Designing a minibinder against ribonuclease P protein component

The target is the ribonuclease P protein component from a Peptococcaceae bacterium.

Target sequence: MWPYLCIEGVLLLKKQYRLRKNNDFKRVYEGKVSIPAGTLVLYVLKTQRKGPPRIGISVSKRVGNSVVRNRARRRLREAMRPYLELLPYGMDLIIIGRVRIAEASFSQIQKDLSRVLSRSGCLGK

Starting binder sequence: HGEEEDFDEFSLEELREIAEVLEEELRELEEKGEKSKEDRKEIRYLRFIIRNIKEDIKEREEEESQ

Computed backbone of the complex, before any changes:
């Protein structure tokens, strides 16, 4: 059953075809692996897996207690959601929330995430 | 069920595999003879990332044992 892909599959497939251009794909693999920003660090895990991208979200223990960390984790998931369909297959992303995330606005988290994803070269155009 | 179709968090088993991969990458950088400023920065961030992943693994293991 394809409820996820049937709803959004056509757009994802078209973006996946654009990522098959050698020049764009080569730039992604030659990019940085750890990319920091004020509220988070992005790590792009280079894999040989052919499945859809996976995203792991973690929040540093220094951010606060479990309530504070779970809130930060939820906000990172929300900020990341628009980018899911832009990520190429065979790529895993790890996002770690840093101490500043506890007091950051959602807008600041979005700006930091956009910046690190752009610098990583993991997004299609 | 849609939990597998979200942009899912890594499973506990996947986190363990990722930690192993990252530890190998860290070892390769640490064993490099000449390290650039970028190499030294990457080592610091890899250590930060690995520590946080291992802490997540420990927390999940404790939750599953309860």
């Amino acid at each position: 059953m394809w409820p996820y892909l049937c709803i959004e599959g056509v757009l994802l497939l078209k973006k996946q075809y654009r990522l098959r251009k050698n020049n764009d794909f080569k730039r992604v693999y030659e990019g940085k692996v750890s990319i920091p920003a004020g509220t988070l660090v992005l790590y792009v895990l280079k894999t040989q897996r052919k499945g859809p991208p996976r995203i792991g979200i973690s929040v540093s223990k220094r951010v606060g207690n479990s309530v504070v960390r779970n809130r930060a984790r939820r906000r990172l998931r929300e900020a990341m959601r628009p980018y899911l369909e832009l990520l190429p297959y065979g790529m895993d992303l790890i996002i770690i929330g840093r101490v500043r995330i506890a007091e950051a606005s959602f807008s600041q988290i979005q700006k930091d995430l956009s910046r690190v994803l752009s610098r990583s070269g993991c997004l299609g155009k | 069920h849609g939990e597998e179709e979200d942009f899912d968090e890594f499973s506990l088993e996947e986190l363990r595999e990722i930690a192993e991969v990252l530890e190998e990458e860290l070892r390769e950088l640490e064993e490099k003879g000449e390290k650039s400023k970028e190499d030294r920065k990457e080592i610091r961030y890899l250590r930060f990332i690995i520590r946080n992943i291992k802490e997540d693994i420990k927390e999940r293991e404790e939750e599953e044992s309860q």

All structures and changes in binding described here are computed predictions, and none has been checked by measurement.

1. For the F10L variant, predicted affinity declines. In the starting design, the binder's loop residue F10 lies against target strand residues R54, I55, G56 and D92. Leucine may cover this surface less well than a flat ring, but the variant has no reliable docked structure to check. F10 stays.

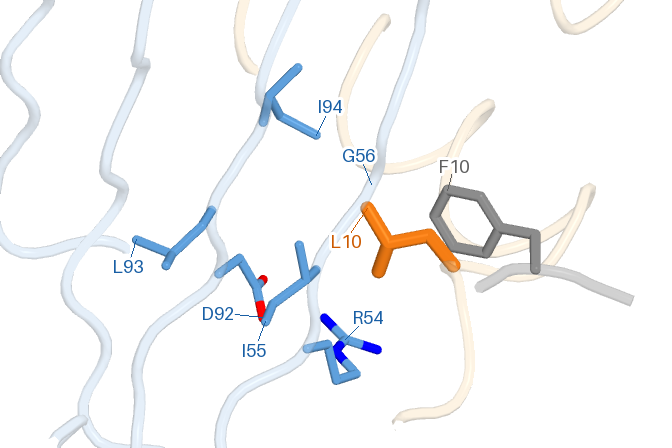
F10L beside target R54, I55, G56 and D92, with the old side chain gray, the new one orange and target residues blue. These views use one predicted model apiece and draw its polar contacts as dashes; the discussion ignores those that don't recur across predictions.

2. Put simply, N52T is predicted to make the binder stick more tightly. In binder helix 3, asparagine hydrogen-bonds to the backbone of target S60 and touches I96. Threonine gives up that bond and nestles against target S58, V59 and I96, so a compact side chain with a methyl group seems to suit this partly nonpolar spot. N52T is carried forward.

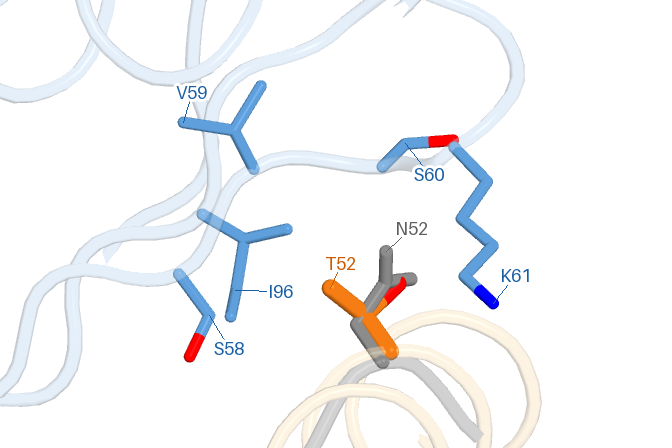
N52T with target S58, V59, S60 and I96.

3. With D8F, the best design so far is outperformed in predicted binding. In binder helix 1, D8 makes a backbone hydrogen bond with target I55, whereas the phenylalanine only grazes that residue. Removing a charge near a hydrophobic side chain could help, but the contacts don't really explain the gain. D8F is kept.

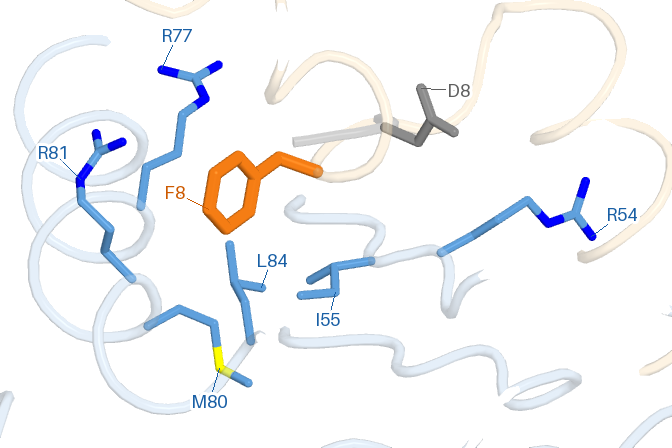
D8F with target I55, R77, M80 and L84.

4. For V21I, computed affinity holds about steady. This helix 2 position of the binder trades contact with target Y29 for contact with L45, apparently one hydrophobic contact for another of similar value. V21 stays.

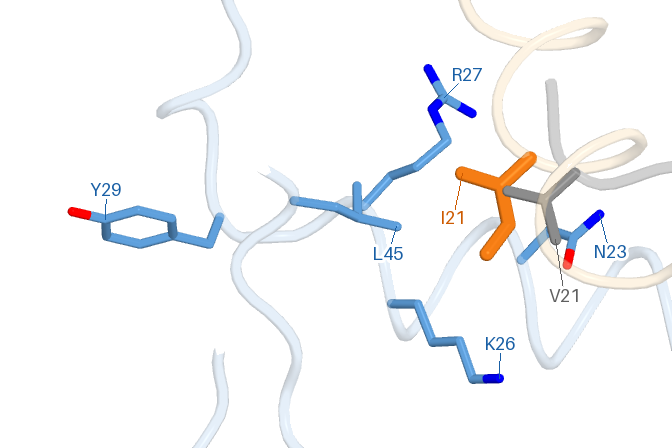
V21I with target Y29 and L45.

5. E55R is expected to make the binder hold on far less tightly. E55, in binder helix 3, rests against target K61, and the variant cannot be placed on the target with confidence. Putting a positive charge next to that lysine is a likely cause. E55 stays.

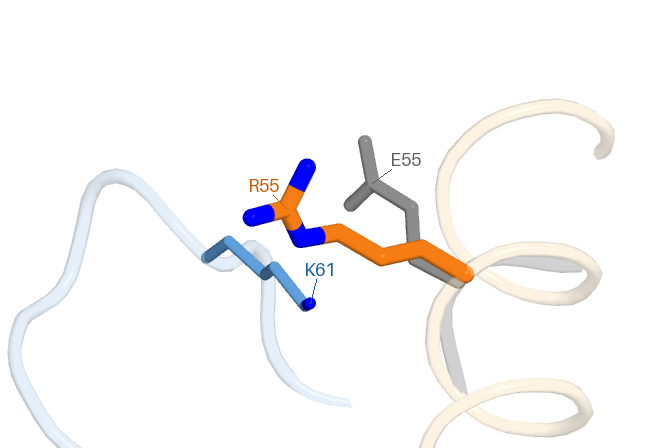
E55R near target K61, with the variant overlaid on the earlier design's pose.

6. Make E9Y, and the best design so far remains much the better predicted binder. The binder's loop glutamate forms a salt bridge with target R77. Tyrosine instead leans on R73 and R77 and hydrogen-bonds to the latter. The binder also shifts, losing the contacts of its V21 with target Y29 and its E42 with target S34. In this background, the new contacts apparently cannot repay the lost salt bridge and the movement. E9Y is set aside.

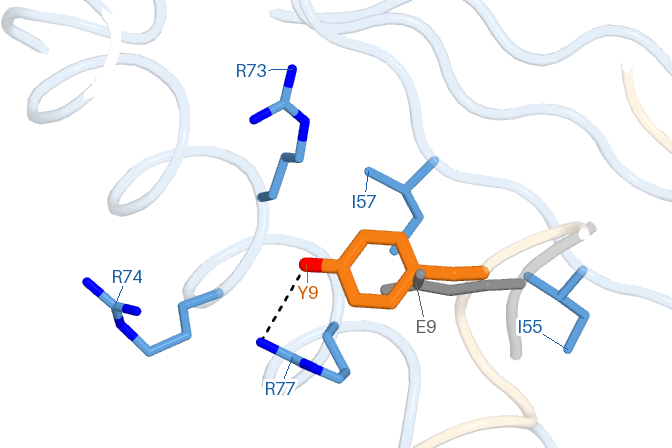
E9Y with target R73 and R77.

7. For F48L/I49F/D56Y, predicted affinity falls sharply. All three sit in binder helix 3. F48 covers target V41, S60, I96 and R98, I49 meets V41, Y43 and I96, and D56 hydrogen-bonds to S58. The variant gives no trustworthy complex, and no single substitution can be blamed. None is kept.

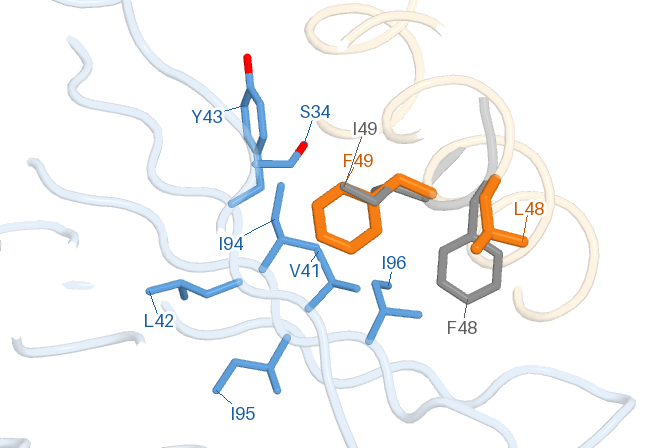
F48L and I49F near target V41, Y43 and I96, with the variant overlaid on the earlier design's pose.

8. E42W should, by prediction, greatly loosen the binder's grip. In binder helix 3, E42 lies along target loop residues V33 and S34 and hydrogen-bonds to both the backbone and side chain of S34. Tryptophan is bulky and cannot accept those bonds as a carboxylate does, which may be why no dependable binding arrangement emerges. E42 stays.

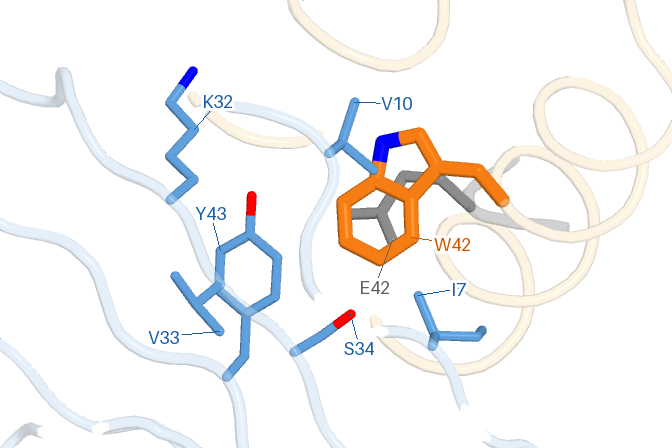
E42W with target K32, V33 and S34.

9. Against F10N, the best design so far keeps a large lead in predicted binding. Asparagine hydrogen-bonds to the backbone of target G56 but gives up the ring's packing against R54, G56 and D92. Binder I18 and V21 also lose touch with target L45 and Y29. Nonpolar coverage seems to be worth more here than a hydrogen bond, and F10 stays.

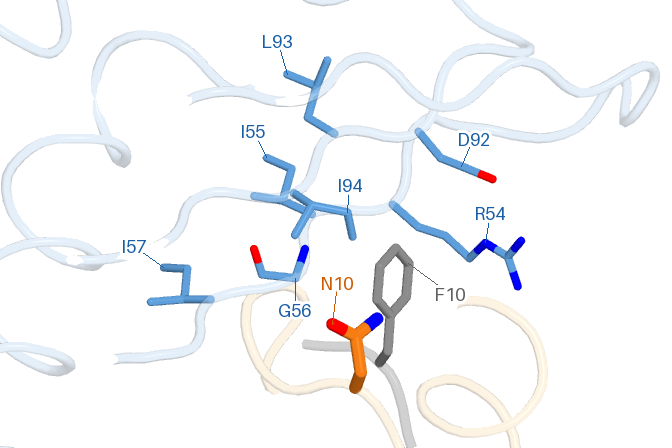
F10N with target R54, G56 and D92.

10. For G2N/E9Y/I49S, predicted affinity improves. Binder position 2, in helix 1, makes no lasting target contact either way. Y9 gives up the salt bridge to target R77 and only brushes R54 and I55. S49 loses target V41 but still touches Y43 and I96, and adds a hydrogen bond to Y43. The binder repositions, its E4 pairing with target R81 and its F8 reaching target I57.

The serine's hydrogen bond is an appealing explanation, but no substitution is isolated here. E9Y, very costly alone, is at least tolerated in this company. All three are carried forward.

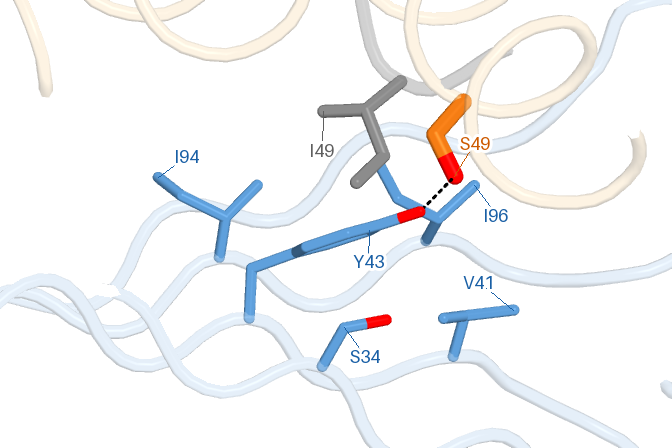
I49S with target V41, Y43 and I96.

11. V21I/S49I/D56E is predicted to make the binder stick much less tightly. I21 again swaps target Y29 for L45, and E56 keeps the hydrogen bond to target S58. I49 regains target V41 but loses the bond to Y43. As the binder shifts, its F7 loses a backbone hydrogen bond to target I55, and its F10 leaves target R54 and D92. The result fits a preference for serine at 49 without proving it, and the variant is dropped.

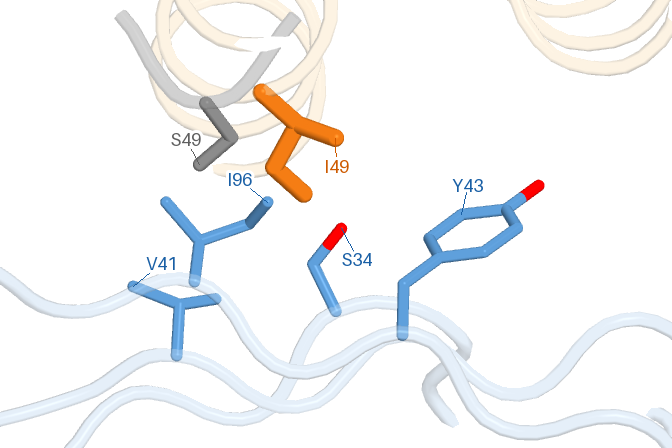
S49I with target V41, Y43 and I96.

12. E25R overtakes the best design so far in predicted binding. In binder helix 2, glutamate forms a salt bridge with target K32, while arginine lies against V33. Binder D56 also gains packing with target S58. Arginine's long hydrocarbon stem may suit the valine, though the contacts don't fully explain why this beats a salt bridge. E25R is kept.

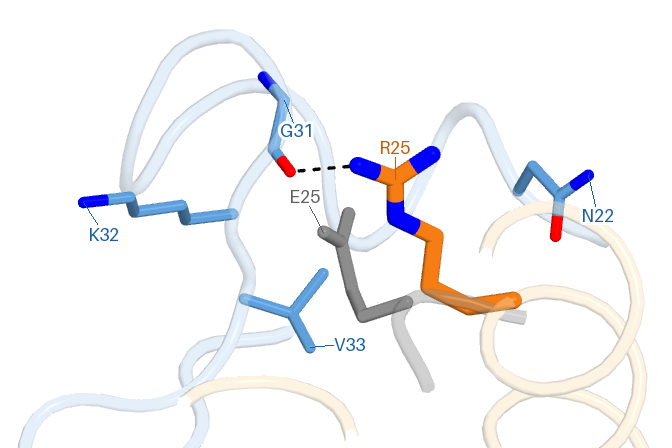
E25R with target K32 and V33.

13. For F8V/F10L/E14K, modelled affinity is about unchanged. By now binder F8 sits among target I55, I57, R77, M80 and L84. Valine leaves that patch, touching target R54 and making a backbone hydrogen bond with I55. L10 keeps the ring's partners and also bonds to the I55 backbone. In binder helix 2, K14 replaces a salt bridge to target R54 with one to D92, though it stays close to the like-charged R54.

The binder shifts and its F7 picks up target M80, so the rearrangement may offset the losses. Leucine at 10 is evidently tolerable in this setting, but none of the three is adopted.

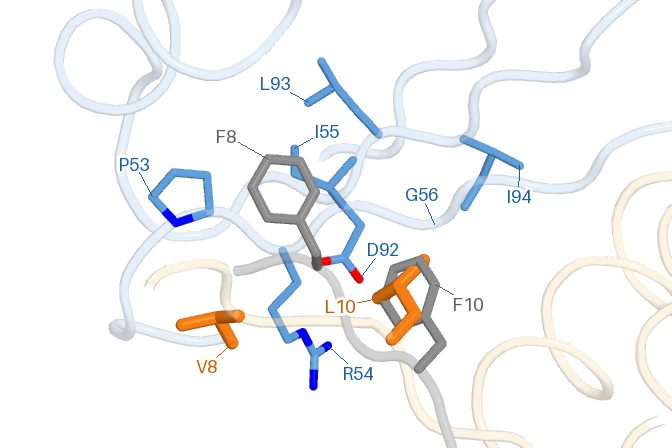
F8V and F10L with target R54, I55, G56, D92 and I94.

14. With F7L, the binder is expected to stick about as well as before. This helix 1 position loses the ring's contacts with target P52, P53 and L84 but retains its backbone hydrogen bond to I55. That suggests the main chain matters more here than the ring. F7 stays.

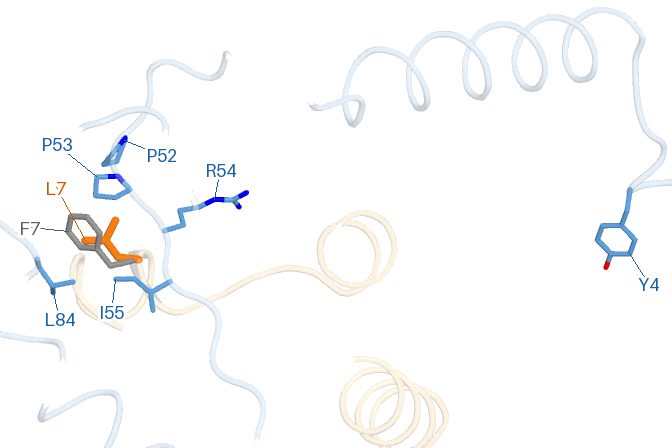
F7L with target P52, P53, I55 and L84.

15. E55D roughly matches the best design so far in predicted binding. The shorter acid still touches target K61 but loses the hydrogen bond to its backbone, and the binder moves. Set beside E55R, this suggests that charge matters more than reach. E55 stays.

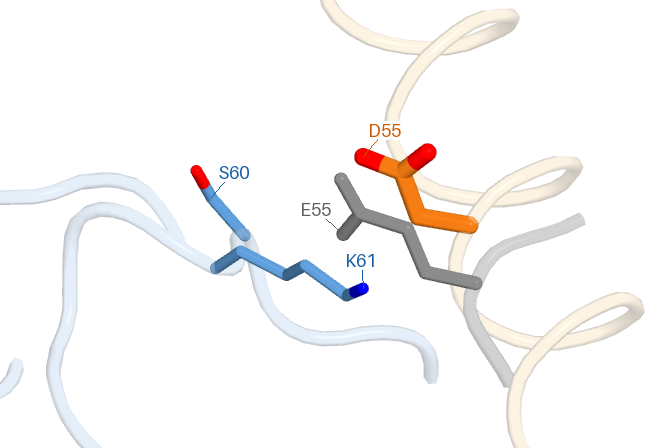
E55D with target S60 and K61.

16. For D56Q, predicted affinity stays level. Glutamine preserves the hydrogen bond to target S58, and binder E59 gains contact with target K61. A polar partner for the serine seems sufficient, charged or not. D56 stays.

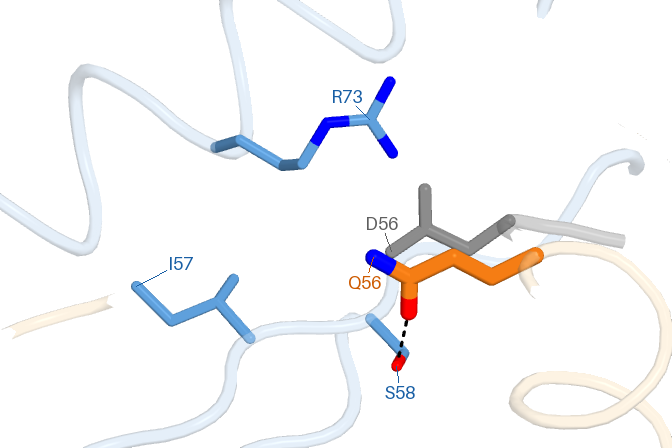
D56Q with target S58 and R73.

17. R25K leaves the binder's computed grip much as it was. Lysine still lies against target V33 and also reaches Y29, so either long, basic side chain appears to serve. R25 stays.

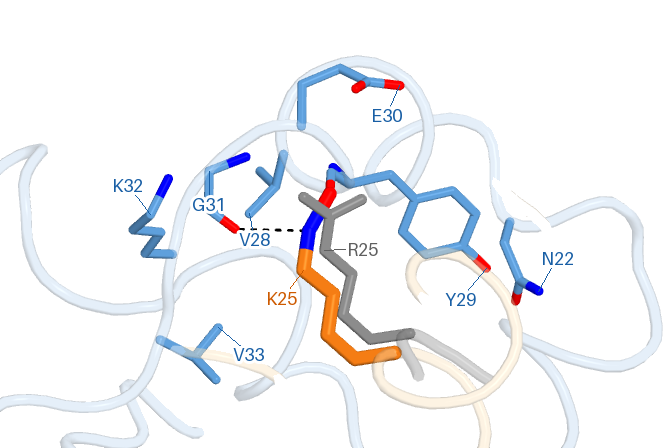
R25K with target Y29, K32 and V33.

The best design overall is variant 12, which carries G2N/D8F/E9Y/E25R/I49S/N52T. It has a confidently modelled interface and is predicted to bind far better than the starting design.

Final binder sequence: HNEEEDFFYFSLEELREIAEVLEERLRELEEKGEKSKEDRKEIRYLRFSIRTIKEDIKEREEEESQ

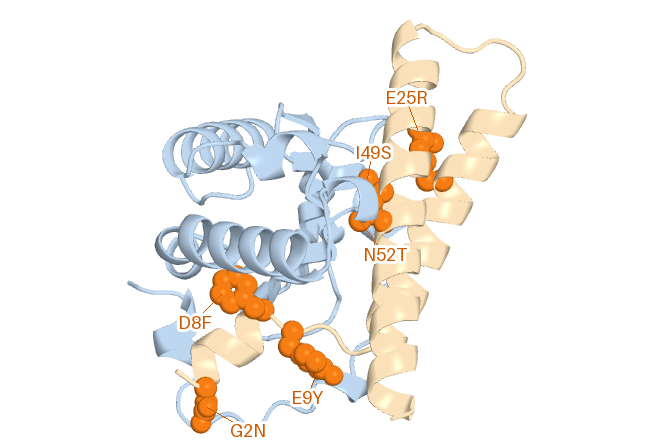
The final complex, with the target pale blue, the binder pale orange and side chains that differ from the start as orange spheres.

Against this target, the predictions favor a binder that covers the exposed strands and meets their edges with polar groups. At the binder's N-terminal end, that means a backbone hydrogen bond to target I55 and hydrophobic side chains at 8 and 10. Phenylalanine is the best supported at both, with F8 reaching target I57, M80 and L84 and F10 lying over R54, G56 and I94. Position 7 accepts leucine, and in helix 2 the predictions favor arginine or lysine at 25, beside target V33.

Along binder helix 3, they favor compact threonine at 52 and, less certainly, serine at 49 bonding to target Y43, with F48 retained against target I96 and R98. They also favor glutamate at 42 for target S34, an acid at 55 beside target K61, and a hydrogen-bonding side chain at 56 for target S58.

The substitutions to avoid, on these predictions, are polar asparagine at 10, bulky tryptophan at 42 and positively charged arginine at 55. E9Y and F10L each hurt alone yet are tolerated in combinations that move the binder, so both need judging in the design that will carry them.